Researcher: The target is formamidopyrimidine-DNA glycosylase from Veillonella, an enzyme that removes oxidized bases from DNA. The binder is a 76-residue minibinder.

Target sequence: MPELPEVEIIKRYIHEQTVGKTVASVESLLPRMWRNCPPQVAASLVTGQTIEAVKRRGKYLIITFQQTSLQLIIHLKLTGRLIYRSTATVERFDRILFYFTDGTLLAYGDVRTLGALYLFESPKQIDLKAYLQMGVEPLSQSFTSGKLYELTRRSTMPIKPFLLSQQYVAGIGNIYADEALFLAHVLPTRPADSLIESETKALHRALRKVLRDSLARGGTSFRDYKNGAGGKGQNQEHLLVYGRGGKPCMHCKRPLQDMTLRGRHTVFCSHCQK

Starting binder: MITKEQVKEYFDKYPFNYEGLDISDDEILLEAVQAYLFKASFDSPELREIIKENGDEQILLIFEEAFEEIIKEKKQ

What is the site like?

Modeller: It is mostly loops, with basic residues such as K77, R112 and R264 among hydrophobic ones such as L78, F93 and Y242. The binder meets it mainly through helices 2 and 4. All structures and binding effects here are model predictions, not experimental findings.

Researcher: Tell me if E19T/L61V compromises the starting design's binding.

Modeller: Yes, predicted binding is compromised. Binder E19 hydrogen-bonds through its backbone to target T260, and L61 rests against target F93 and V111. The variant has no reliable pose. Valine may be too short for that patch, but either replacement could be responsible.

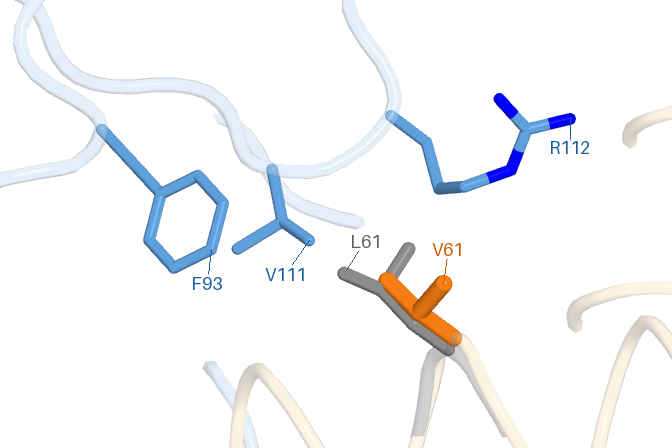
L61V near target F93, V111 and R112, with the old side chain gray, the new one orange and target residues blue. In every panel, a dashed line is a polar contact in that particular model; the text goes by what most predictions agree on, which may be fewer bonds.

Researcher: Is Q58E expected to enhance or reduce affinity?

Modeller: Neither. Binder residue 58 trades a hydrogen bond with target R92 for a salt bridge, perhaps gaining little because charges cost more to strip of water. The starting design remains the current lead.

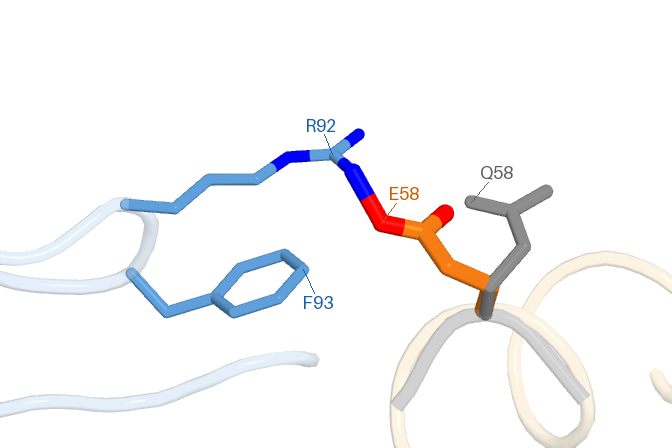
Q58E beside target R92 and F93.

Researcher: How does L61Y change binding?

Modeller: It severely erodes predicted binding, leaving no dependable pose. Tyrosine is bulkier and more polar than leucine, and may not fit against target F93 and V111.

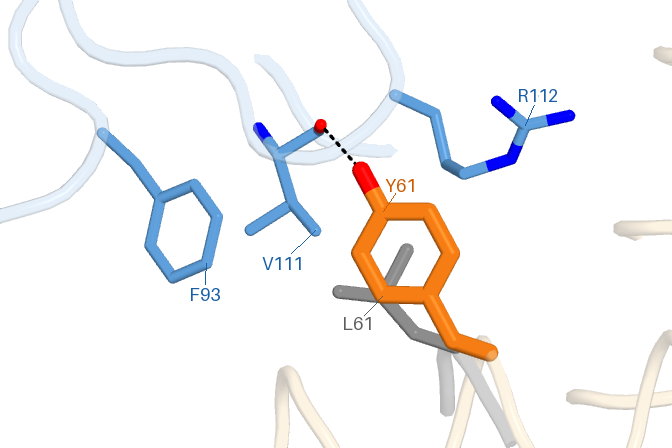
L61Y with target F93, V111 and R112.

Researcher: Does E27D/L60E reduce the binder's hold?

Modeller: Yes, the modelled hold is greatly reduced. Binder E27 lies against target K77 and L78 and salt-bridges K77, while L60 only grazes target T79 and D224. Aspartate may fall short of K77, or E60 may repel D224. Without a credible pose, the cause stays open.

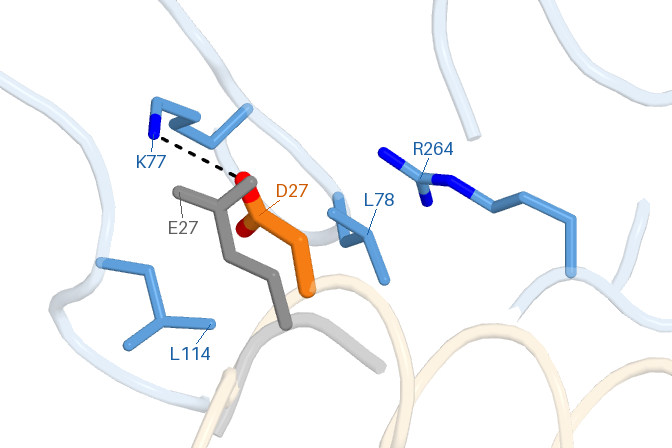
E27D near target K77, L78, L114 and R264.

Researcher: Does D43W/L60R gain or lose affinity against the current lead?

Modeller: It loses much of its predicted affinity and cannot be placed with confidence. Tryptophan cannot make binder D43's salt bridge to target K247. Position 60 may also dislike either charge, though neither is tested alone.

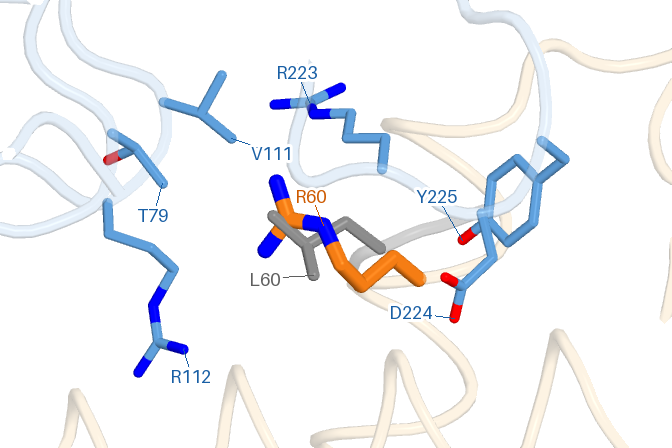
L60R among target T79, V111, R112, R223, D224 and Y225.

Researcher: Tell me if A35H/F42M compromises binding.

Modeller: It doesn't; it strengthens predicted binding, and this becomes the current lead. Binder A35 hardly reaches target Y242 and H265, whereas histidine packs against and hydrogen-bonds to both. Residue 42 has no stable target contact before or after. A polar ring filling a gap is the likelier explanation, though the replacements are not separated.

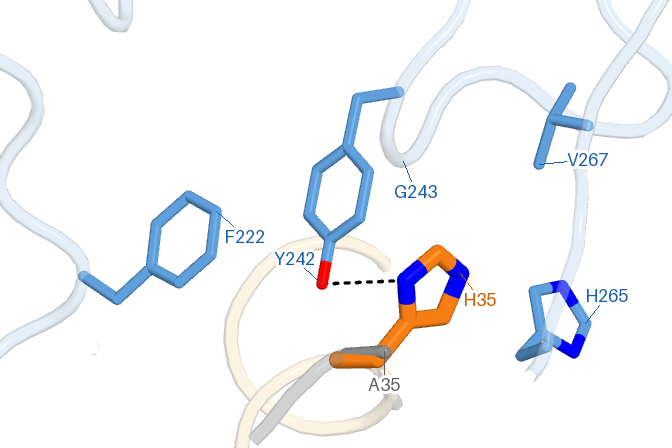
A35H with target F222, Y242, G243, H265 and V267.

Researcher: Should Y36F enhance or reduce affinity?

Modeller: It is expected to enhance it, and is carried forward. Neither side chain steadily touches the target, so the effect is presumably indirect. Binder F16 now meets target H265, and binder N17 and H35 bond to the backbones of target D258 and G243. Meanwhile, binder H35 loses its hydrogen bond to H265, and E31 loses its hydrogen bond to target N174 and contact with M1.

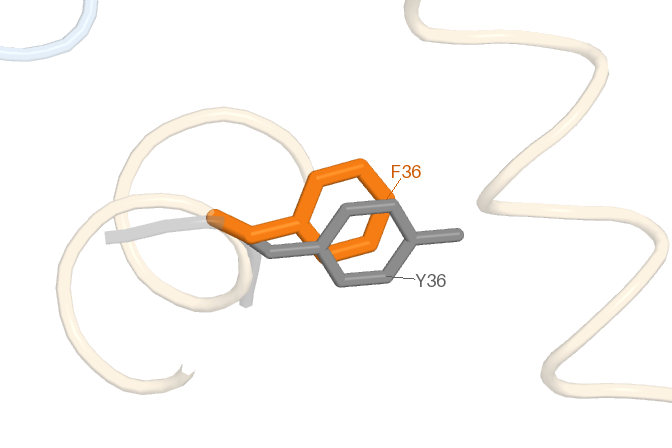
Y36F, with no target residue close enough to draw.

Researcher: What does L30T/F38M/I51V/D56A do to binding?

Modeller: It boosts predicted binding, and all four join the current lead. Binder T30 keeps leucine's contact with target L78 and hydrogen-bonds to R112. M38 keeps phenylalanine's contacts with target F222, Q236, L239 and Y242, but not G243. A56 gives up a salt bridge to target R81, yet joins binder V51 and L37 in newly touching F222. Smaller or more flexible side chains may let the binder close around that ring, but no single replacement can be credited.

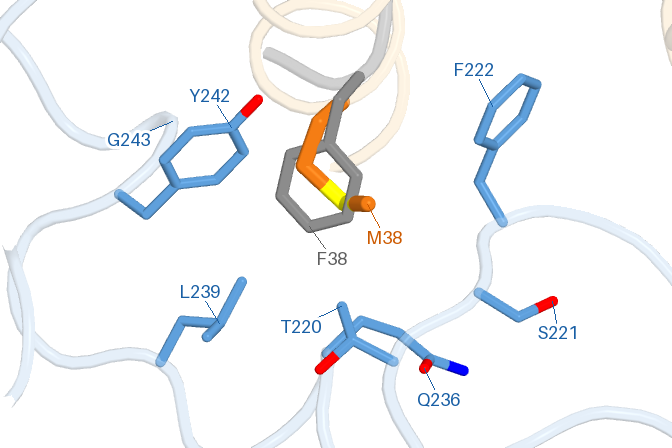
F38M among target T220, S221, F222, Q236, L239, Y242 and G243.

Researcher: Does T30V/Q34F/M42N/Q58E weaken the hold?

Modeller: Yes, the computed hold is far weaker. Binder residues 30, 34 and 58 lose hydrogen bonds to target R112, the L78 backbone and R92, respectively. N42 exchanges packing on target L239, G243 and R244 for a bond to G243's backbone. F34's new contacts with target T79 and F222 apparently cannot compensate, though the blame cannot be assigned.

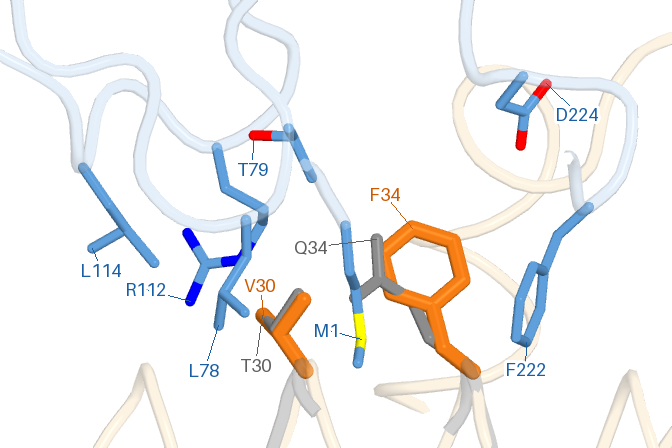
Q34F and T30V near target M1, L78, T79, R112, L114, F222 and D224.

Researcher: Does Q58E alone gain or lose affinity on this lead?

Modeller: Neither; predicted affinity is about the same, so Q58 stays. Glutamate again turns the hydrogen bond to target R92 into a salt bridge, and now touches F93. It is therefore unlikely to explain the previous loss by itself.

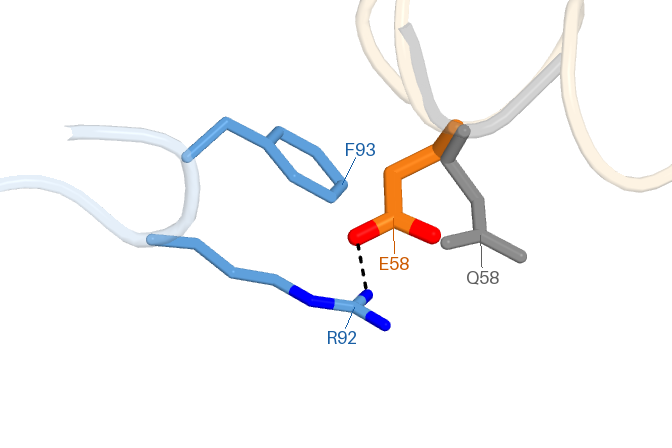
Q58E next to target R92 and F93.

Researcher: Tell me if L21I/S41L compromises binding.

Modeller: No, modelled binding is essentially intact, and the current lead stands. Binder residue 21 loses most of its contact with target T260. L41 reaches target F222, which serine does not, but binder V51 loses that contact. These shifts may cancel.

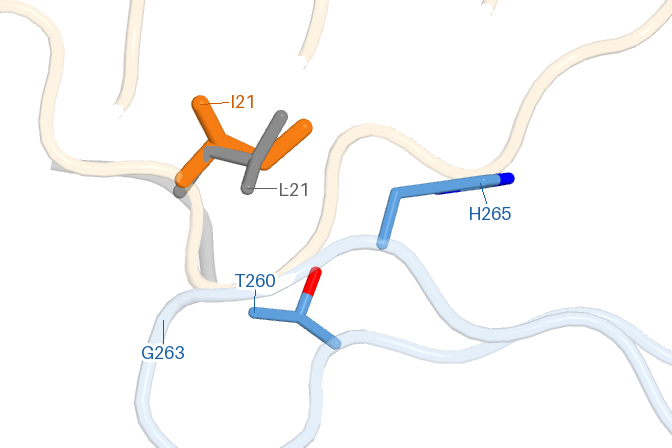
L21I near target T260, G263 and H265.

Researcher: Is L29I expected to enhance or reduce affinity?

Modeller: To reduce it sharply. Binder L29 only brushes target R112, and isoleucine makes no lasting contact, which hardly explains so large a drop. Its branching near the backbone may disturb helix 2. Elsewhere, binder N17 loses its bond to target D258's backbone, and L21 leaves T260.

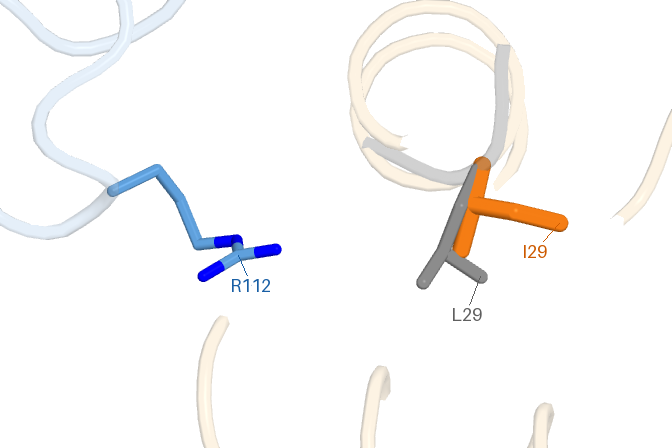
L29I beside target R112.

Researcher: How does I28L/Q34L affect binding?

Modeller: It badly erodes predicted binding, and no trustworthy pose emerges. Binder I28 only skims target G263 and R264, while Q34 touches M1 and hydrogen-bonds to L78's backbone. Leucine, like phenylalanine earlier, cannot make that bond, which suggests it matters, though neither change is isolated.

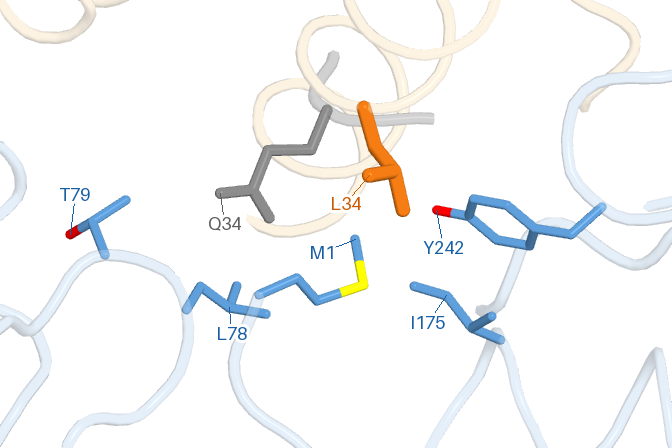
Q34L laid onto the earlier design's pose, with target M1, L78, T79, I175 and Y242.

Researcher: Does M38Y loosen the hold?

Modeller: Yes, the predicted hold is much looser. Tyrosine keeps methionine's partners and adds contact with target G243 and a hydrogen bond to Q236's backbone. However, binder M42 leaves target L239, and V51 leaves F222. Since phenylalanine serves here in earlier leads, the added hydroxyl, or a ring within this altered packing, may displace its neighbours.

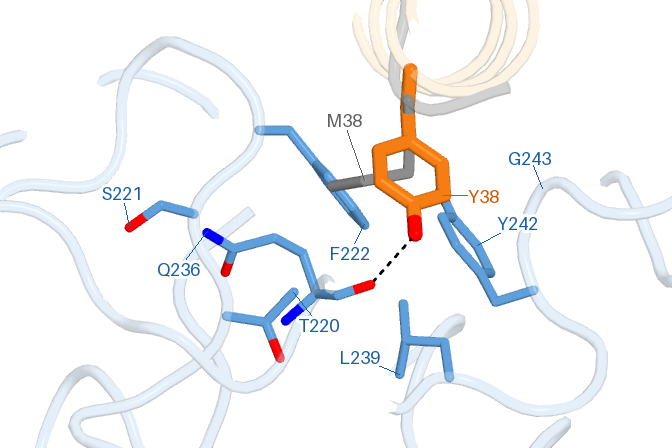
M38Y with target T220, S221, F222, Q236, L239, Y242 and G243.

Researcher: Does E27Q gain or lose affinity?

Modeller: It suffers a large predicted loss, with no convincing pose. Glutamine has glutamate's length but cannot salt-bridge target K77, so the charge appears important. The earlier E27D variant hints that reach matters too.

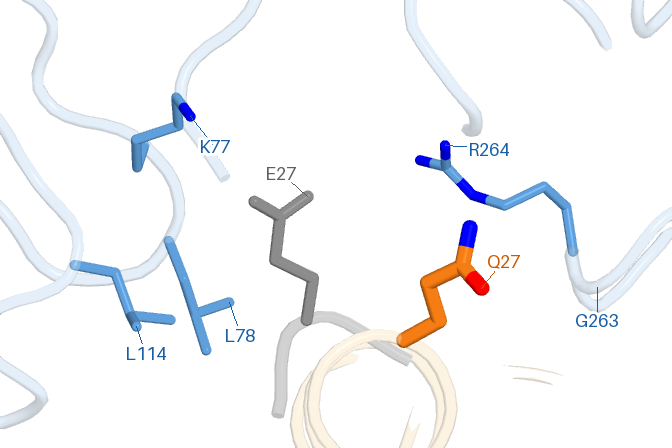
E27Q near target K77, L78, L114, G263 and R264.

Researcher: Which design is best overall?

Modeller: The one carrying L30T/A35H/Y36F/F38M/F42M/I51V/D56A. It is predicted to bind far better than the start, with a confidently modelled interface.

Final binder: MITKEQVKEYFDKYPFNYEGLDISDDEILTEAVQHFLMKASMDSPELREIVKENGAEQILLIFEEAFEEIIKEKKQ

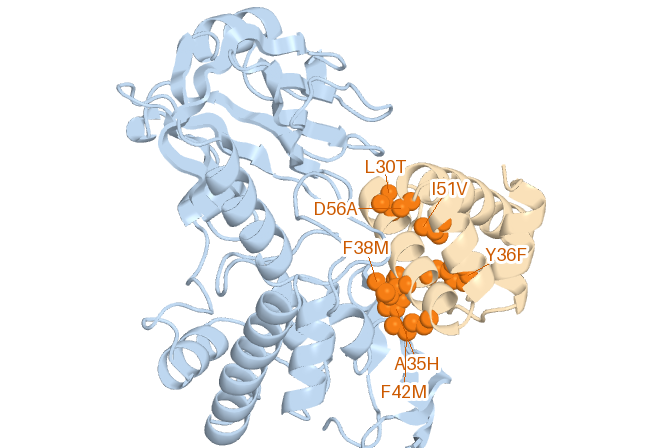
The final complex, target pale blue and binder pale orange, with side chains that differ from the start as orange spheres.

Researcher: What does this target want from a binder?

Modeller: The predictions favor acidic side chains facing its basic residues, most clearly binder E27 against target K77. Binder D26 and E64 also pair with target R112, E31 with R264, D43 with K247 and E57 with R81. Position 58 accepts glutamine or glutamate.

Along helix 2, they favor hydrogen-bonding T30, Q34 and H35, with the histidine against target Y242, and phenylalanine over tyrosine at 36. Moderate or small nonpolar side chains suit the hydrophobic patches: binder L37, M38, V51 and A56 around target F222, M42 on L239, and L61 on F93 and V111.

They disfavor tyrosine at binder 38 or 61, isoleucine at 29 and a neutral amide at 27. Less certainly, because those replacements come in combinations, they argue against hydrophobic residues at 34 and charges at 60.